Reading substitutions at a minibinder interface

The target, a secreted protein from Actinomycetes or possibly one domain of it: MRKLGTLVTSLGLLALGAAFPSTAQAAPQQGYYCDQTWSQTGRDGYVRAWSGFDCTGTLLGAAYDNDLSWGDQGGAFQNRDAYEVKSVMNNGYVGGRDVVAFYEIHNSGASYVCLSPYELYADDITDNHFTSGAPVNHIAFHRWMTAADCAGNSWLT

The starting binder, an 89-residue miniprotein: MSERERLRERLRELAEQFYAAAIARRAGGGALSKRVRRALRIMHRVAEGQDLSPEEEAFLREFLNEPSTPEELREAAREFERLLREARR

Predicted starting complex, target first:
Amino acid sequence: MRKLGTLVTSLGLLALGAAFPSTAQAAPQQGYYCDQTWSQTGRDGYVRAWSGFDCTGTLLGAAYDNDLSWGDQGGAFQNRDAYEVKSVMNNGYVGGRDVVAFYEIHNSGASYVCLSPYELYADDITDNHFTSGAPVNHIAFHRWMTAADCAGNSWLT
Amino acid sequence: MSERERLRERLRELAEQFYAAAIARRAGGGALSKRVRRALRIMHRVAEGQDLSPEEEAFLREFLNEPSTPEELREAAREFERLLREARR
Repeated sequence: MRKLGTLVTSLGLLALGAAFPSTAQAAPQQGYYCDQTWSQTGRDGYVRAWSGFDCTGTLLGAAYDNDLSWGDQGGAFQNRDAYEVKSVMNNGYVGGRDVVAFYEIHNSGASYVCLSPYELYADDITDNHFTSGAPVNHIAFHRWMTAADCAGNSWLT
Repeated sequence: MSERERLRERLRELAEQFYAAAIARRAGGGALSKRVRRALRIMHRVAEGQDLSPEEEAFLREFLNEPSTPEELREAAREFERLLREARR
């Protein structure tokens, strides 16, 4: 009976691309990884969020609809996602309610930022400010809106 | 359909034309540049009734004059600017 020590797994190491292992400490490189992700996802109708800058780290979730609380167990975003998010992407179809508004305060529409389907993404939300002036360091919930619904100082970049 | 609604419909058509041209141009292996995305965001916002700021207007004018801007992108953006100027009269 021979097991065939022929399982010479020659070079699986090449698949490891250094892209992941080095601590994910890489500073956001001006959207390099967000651009790669966009090339693979395109407009499939979702809003996405990641725990790392530049669409890296853990994919926290993907939502087709509104998610009225990122901090509870319902919906595509849950629990700690509200506080871990560092980058977001609008993969929505163009037309209608094609802007994503991200809100600062649970159950409040007063303070938010808007992400255009033509901006594509924000590789670092934390250098942006809500309409209240507060830094974007968490997201309580999101809604799909039109560009006309968004205040002039709301645009996330 | 009112005159404003007709204008907004035309502006949306131009923004979509610009987007389609930009996507076709990137087929050579590139993501959309930040300048192209900024132009698109401005056009999208304005087509939905938002005002151009002086900074945004200057950006679009500079974008139109940049030698590396593809002709199809330039054509759509120029017509977009022309419609906005006429609407302000």

The site centres on the target's loop from Ser116 to Tyr121, together with Asp98, Ala147 and Trp155. The binder meets it mainly through helix 2, which carries Arg37, Leu40, Arg41, His44 and Arg45, while Tyr19 on helix 1 rests against target Tyr118. All structures and binding effects here come from computation, not measurement. Each mutant is compared with the parent sequence, meaning the best design so far, and every substitution is in the binder.

Q: Is the p.Leu40Gly + p.Arg41Lys + p.His44Phe mutant predicted to bind the target more strongly?

A: No, far more weakly, with no reliable placement on the target. In the parent, Leu40 lies against target Tyr118, Arg41 forms a salt bridge with Glu119, and His44 hydrogen-bonds to Asp98. Lysine keeps the charge, but phenylalanine cannot make that hydrogen bond, and glycine removes a packing side chain and may destabilize the helix.

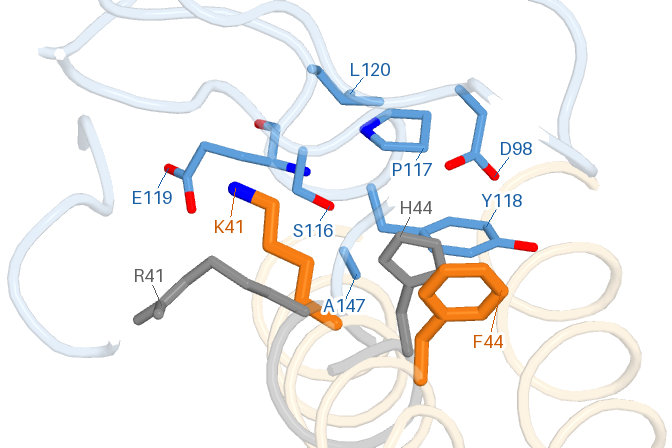
Binder p.Arg41Lys and p.His44Phe are overlaid on the parent's pose near target Asp98, Tyr118 and Glu119, with old side chains gray, new ones orange and target residues blue. These views use one predicted model apiece and draw its polar contacts as dashes; the text goes by what most predictions agree on, which may be fewer bonds.

Q: Would you expect p.Lys34Phe + p.Arg37Glu + p.Arg41Asn to loosen the binder's hold?

A: Yes, the predicted hold loosens greatly, and no dependable pose emerges. Binder Lys34 only grazes target Gln30, but both arginines contact Glu119, and Arg37 also hydrogen-bonds to Tyr121. Replacing them with an acid and a neutral amide plausibly turns attraction to Glu119 into repulsion.

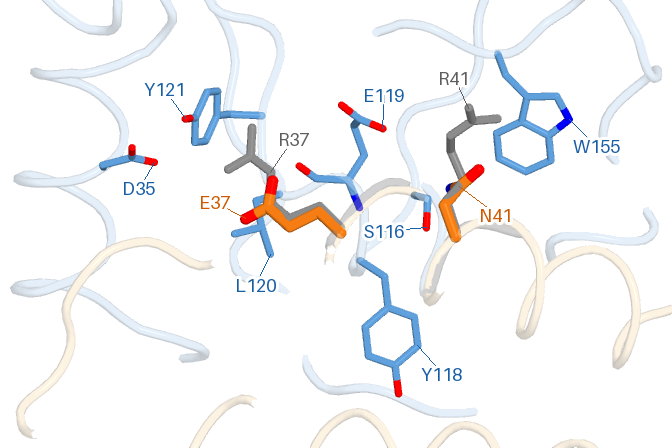
Binder p.Arg37Glu and p.Arg41Asn are overlaid on the parent's pose near target Glu119 and Tyr121.

Q: Predict the consequence of p.Arg41Tyr + p.His44Gln + p.Arg45Ile for target engagement.

A: Probably much weaker engagement, with the binder's position uncertain. Tyrosine brings a bulky ring where Arg41 meets target Ser116 and Glu119. Glutamine lacks the ring that His44 sets against Pro117 and Tyr118, and isoleucine has less reach than Arg45 toward Trp155. Any of these could contribute.

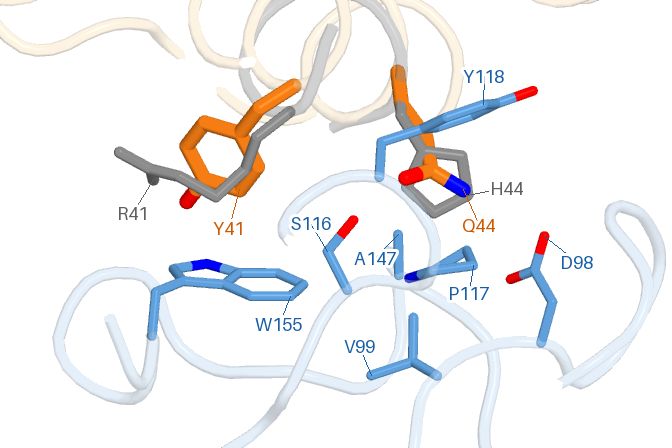
Binder p.Arg41Tyr and p.His44Gln are overlaid on the parent's pose near target Asp98, Ser116 and Tyr118.

Q: Is the p.Ala31Leu + p.Arg41Thr + p.Arg45Phe mutant going to bind the target worse?

A: No, it is predicted to bind far better. Where binder Ala31 only brushes target Asp35, the larger Leu31 packs against Tyr32 and Asp35. Thr41 gives up the salt bridge but hydrogen-bonds to Ser116 and the Glu119 backbone, suggesting that a short hydroxyl side chain suits this loop. Phe45 keeps the Trp155 contact, now between aromatic rings. The credit cannot be divided, and all three substitutions enter the parent sequence.

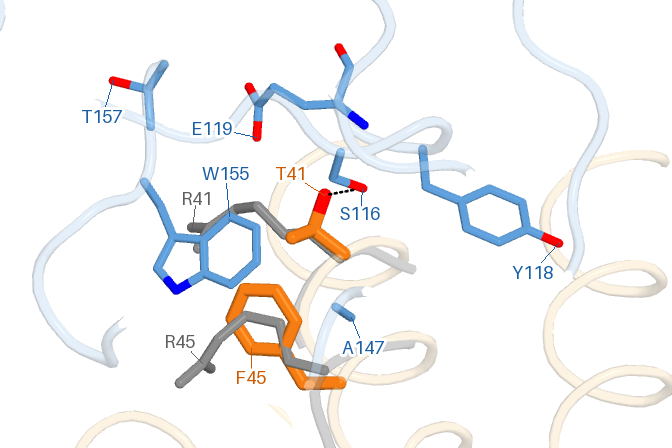
Binder p.Arg41Thr and p.Arg45Phe are shown with target Ser116, Glu119 and Trp155.

Q: Is p.Glu16Gln + p.Lys34Ile + p.Gln50Lys predicted to strengthen binding?

A: No, binding appears far weaker, and the model settles on no clear pose. The parent's Glu16 hydrogen-bonds to target Tyr118, which neutral glutamine may do less well. Gln50, in a binder loop, bonds to the backbone of Ala147 and Cys150, and lysine may fit there poorly. Lys34 has only glancing contacts to lose.

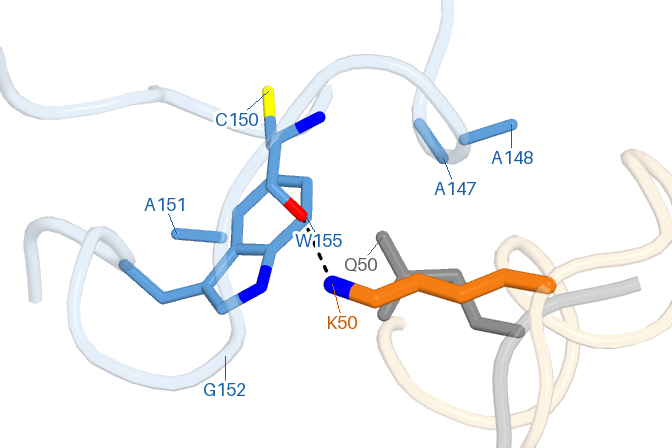
Binder p.Gln50Lys is shown with target Ala147, Ala148 and Cys150.

Q: Would you expect p.Thr41Trp + p.His44Asp + p.Phe45Met to loosen the hold?

A: Yes, severely by prediction, leaving no trustworthy pose. Tryptophan lacks the hydroxyl of Thr41 and may crowd target Ser116. Aspartate puts a negative charge where His44 bonds to Asp98, inviting repulsion, while methionine removes the ring facing Trp155.

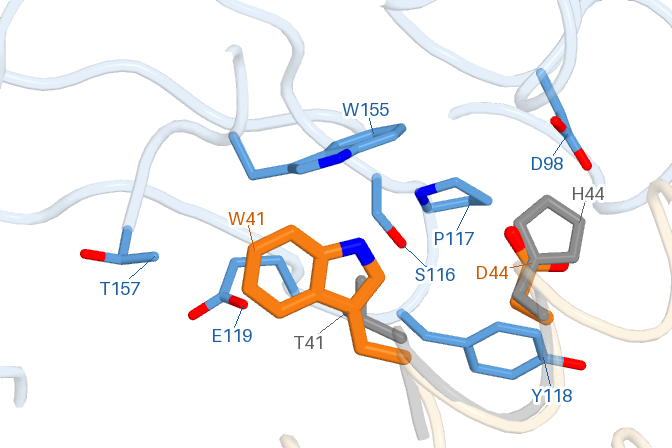
Binder p.His44Asp and p.Thr41Trp are overlaid on the parent's pose near target Asp98, Ser116 and Glu119.

Q: Predict the consequence of p.Arg26Leu + p.His44Trp + p.Gln50Leu for engagement.

A: Probably stronger engagement, in a shifted pose. Trp44 loses the hydrogen bond to target Asp98 but keeps Pro117 and Tyr118 and extends to Val99, Ser116, Ala147 and Trp155. Its broad ring seems to suit this largely nonpolar patch. Leu26, on helix 1, trades a hydrogen bond to Ser39 for packing on Asp35 and Ser39, and Leu50 trades its backbone partners for packing on Ala147. Binder Tyr19 also gains Trp38, Arg43 and Leu120. Added packing apparently outweighs the lost bonds, and the three substitutions join the parent sequence together.

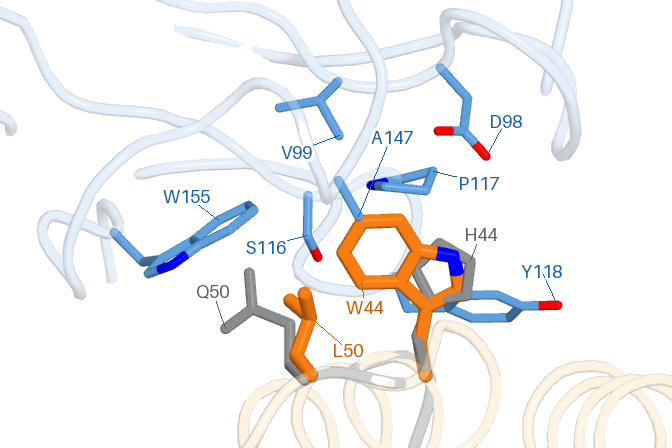
Binder p.His44Trp and p.Gln50Leu are shown near target Val99, Pro117, Ala147 and Trp155, with the old binder laid onto the new pose.

Q: Is the p.Ala24Thr + p.Phe45Ile + p.Leu73Trp mutant going to bind worse?

A: Yes, worse in the prediction, and the pose moves. Binder positions 24 and 73 make no lasting target contact before or after. Ile45 still touches target Trp155, but a branched side chain may cover it less well than a flat ring. Indirect effects from the other two remain possible.

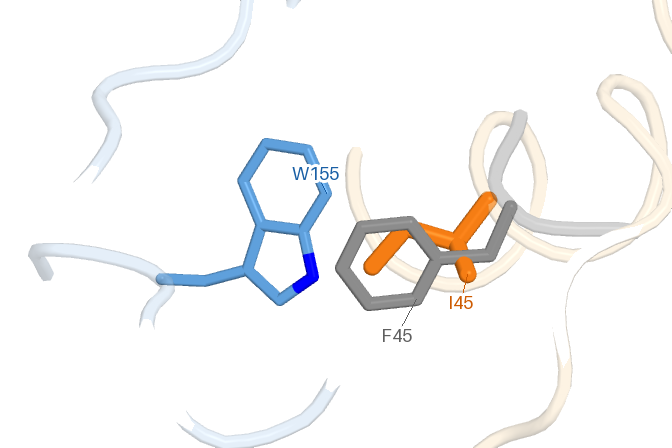
Binder p.Phe45Ile is shown with target Trp155.

Q: Is the p.Leu31Ala + p.Leu40Phe + p.Leu50Glu mutant predicted to bind more strongly?

A: No, far more weakly, and it cannot be placed with confidence. Alanine shortens the side chain that meets target Gln29, Tyr32 and Asp35. Phenylalanine may be too bulky against Tyr118, and glutamate brings a charge to nonpolar Ala147.

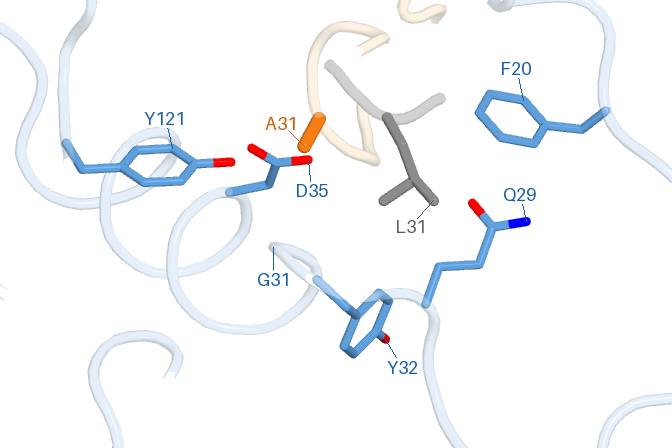
Binder p.Leu31Ala is overlaid on the parent's pose near target Gln29, Tyr32 and Asp35.

Q: Would you expect p.Leu26Asn + p.Glu66Ile + p.Glu72Val to loosen the hold?

A: Yes, the modelled hold loosens. Asn26 loses the packing that leucine makes on target Asp35 and Ser39, the pose shifts, and binder Leu31 parts from Gln29. Positions 66 and 72 have no steady target contact either way, so position 26 is the likeliest cause.

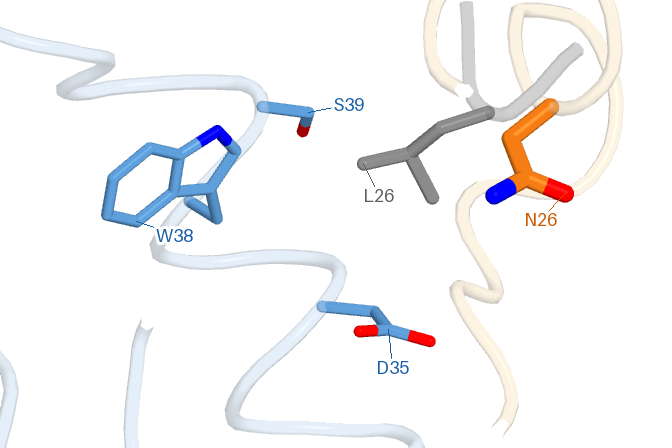
Binder p.Leu26Asn is shown with target Asp35, Trp38 and Ser39.

Q: Predict the consequence of p.Arg25Val + p.Val36Pro + p.Trp44Met for engagement.

A: Probably far weaker engagement, without a credible pose. Flexible methionine is unlikely to cover the surface that Trp44 spans from target Val99 to Trp155. Binder Val36 scarcely meets Leu16, but proline there could distort helix 2. Arg25 has no regular target partner.

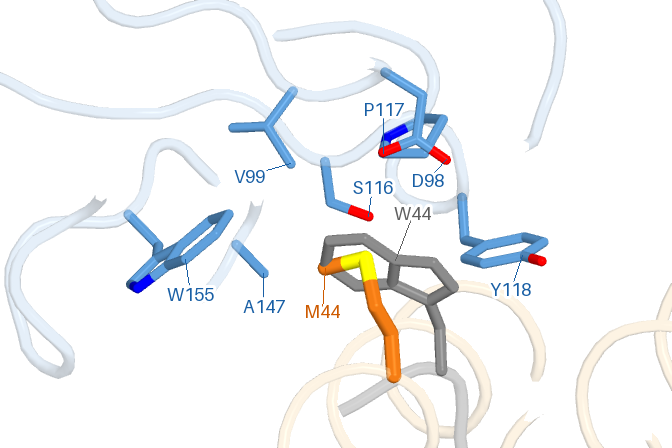
Binder p.Trp44Met is shown with target Val99, Pro117, Tyr118 and Trp155.

Q: Is the p.Arg25Lys + p.Arg37Met + p.Glu72Leu mutant going to bind worse?

A: Yes, much worse as computed, with its placement unresolved. Of these binder residues, only Arg37 steadily contacts the target. It forms a salt bridge with Glu119, hydrogen-bonds to the backbone of Glu119 and Tyr121, and packs along Glu119, Leu120 and Tyr121. Methionine could mimic some packing, but has neither the charge nor the hydrogen-bond donors.

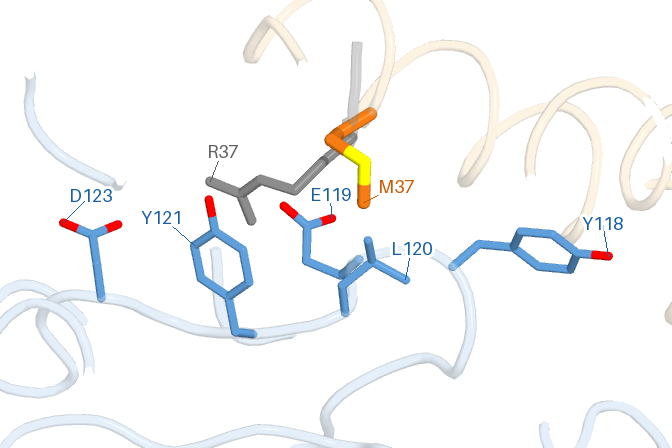
Binder p.Arg37Met is overlaid on the parent's pose near target Glu119, Leu120 and Tyr121.

Q: Is p.Arg37Val + p.Leu50Met + p.Glu72Met predicted to strengthen binding?

A: No, it appears far weaker, and no convincing pose is found. Valine offers neither the reach nor the polar tip that Arg37 presents to target Glu119 and Tyr121. That seems a larger loss than a hydrophobic swap beside Ala147 or a change at position 72, off the interface.

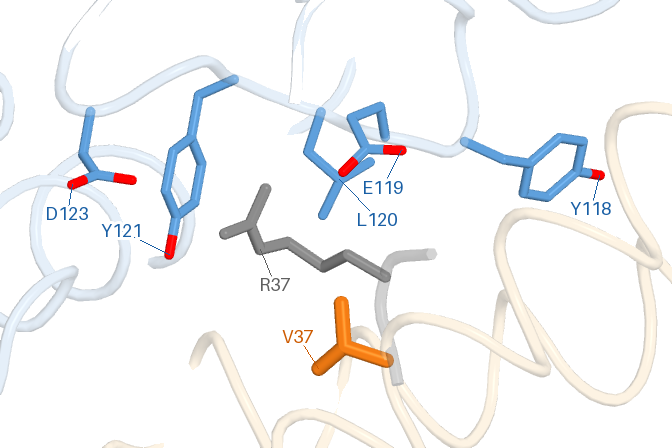
Binder p.Arg37Val is overlaid on the parent's pose near target Glu119 and Tyr121.

Q: Would you expect p.Glu48Phe + p.Thr69Leu + p.Pro70Leu to loosen the hold?

A: Yes, it is predicted to loosen sharply, leaving the pose in doubt. Binder Glu48 rests on target Ala147, where a ring might not fit. Thr69 and Pro70 lie in a loop without steady target contact, though replacing them could disturb the fold. The contacts alone do not explain so large a drop.

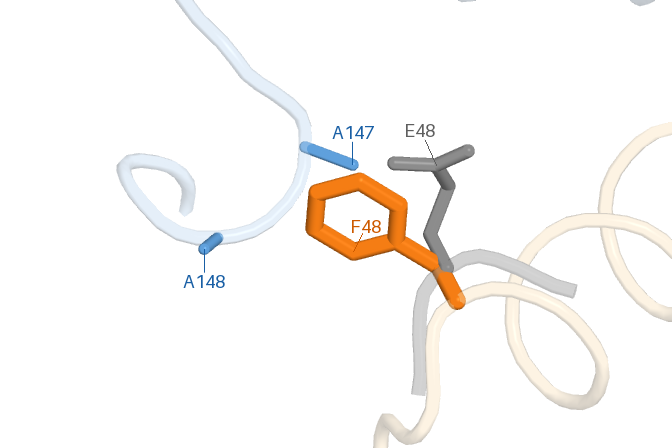
Binder p.Glu48Phe is shown with target Ala147 and Ala148.

Q: Predict the consequence of p.Glu9Gln + p.Ala20Asp + p.Leu50Asn for engagement.

A: Probably much weaker engagement. Polar Asn50 only skims target Ala147, where leucine packs. The pose shifts, and binder Tyr19 loses Leu120. Neither position 9 nor 20 holds a target contact, although aspartate beside Tyr19 might unsettle helix 1.

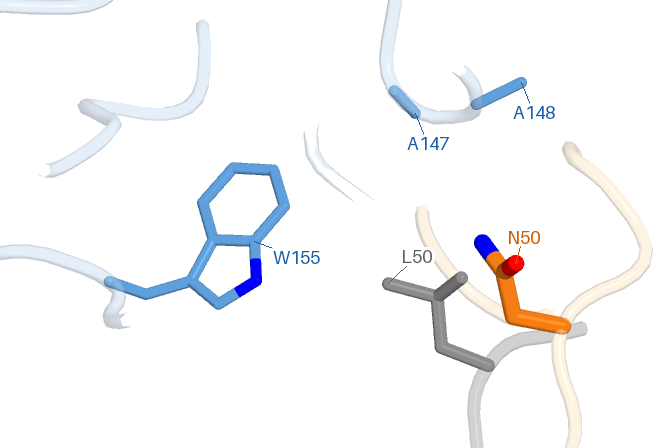
Binder p.Leu50Asn is shown with target Ala147, Ala148 and Trp155.

Q: Is the p.Leu32Val + p.Arg37Tyr + p.Leu50Met mutant going to bind worse?

A: Yes, far worse by prediction, with no well-defined pose. Binder Leu32 packs on target Asp35 and bonds to it through the backbone, an arrangement that valine could alter. Tyrosine cannot replace the salt bridge from Arg37 to Glu119, a likely cause given the other mutants at this position. The effect of Met50 beside Ala147 cannot be separated out.

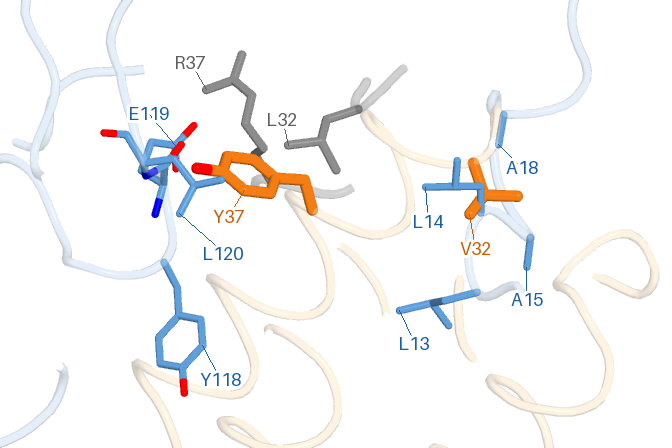
Binder p.Arg37Tyr and p.Leu32Val are overlaid on the parent's pose near target Tyr118, Glu119 and Leu120.

The best design overall carries p.Arg26Leu + p.Ala31Leu + p.Arg41Thr + p.His44Trp + p.Arg45Phe + p.Gln50Leu. It is predicted to bind far better than the start, through a confidently modelled interface.

Its sequence is: MSERERLRERLRELAEQFYAAAIARLAGGGLLSKRVRRALTIMWFVAEGLDLSPEEEAFLREFLNEPSTPEELREAAREFERLLREARR

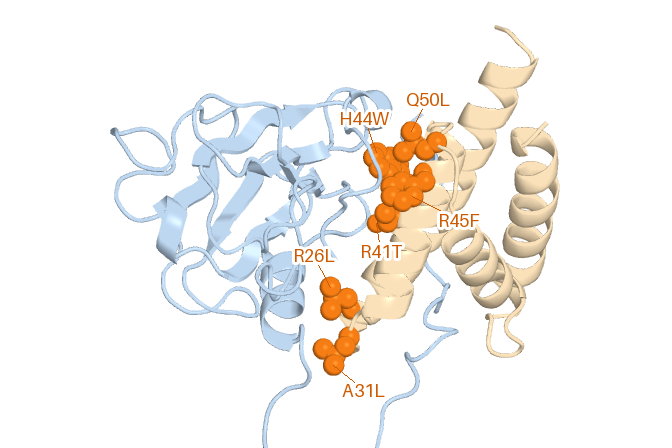
The final complex shows the target in pale blue, the binder in pale orange and the side chains that differ from the start as orange spheres.

The predictions favor a binder that meets the target's Ser116 to Tyr121 loop with well-placed polar groups: arginine at binder position 37 for Glu119 and the nearby backbone, and a small hydroxyl side chain, threonine, at 41 for Ser116 and Glu119. Alongside these, they favor tryptophan at 44 across Val99, Pro117, Tyr118, Ala147 and Trp155, and phenylalanine at 45 against Trp155. Leucines at 26, 31 and 32 cover the region around target Asp35, and leucine at 50 joins Glu48 on Ala147. Binder Glu16, Tyr19 and Leu40 stay in contact with target Tyr118.

The predictions disfavor mutants that replace Arg37, put a large ring at 41, place an acid near target Asp98 or Glu119, shrink the rings at 44 and 45, swap the leucines at 26, 31 or 50 for small or polar residues, or put glycine or proline into helix 2. Since every mutant combines substitutions, each single-position preference remains an inference.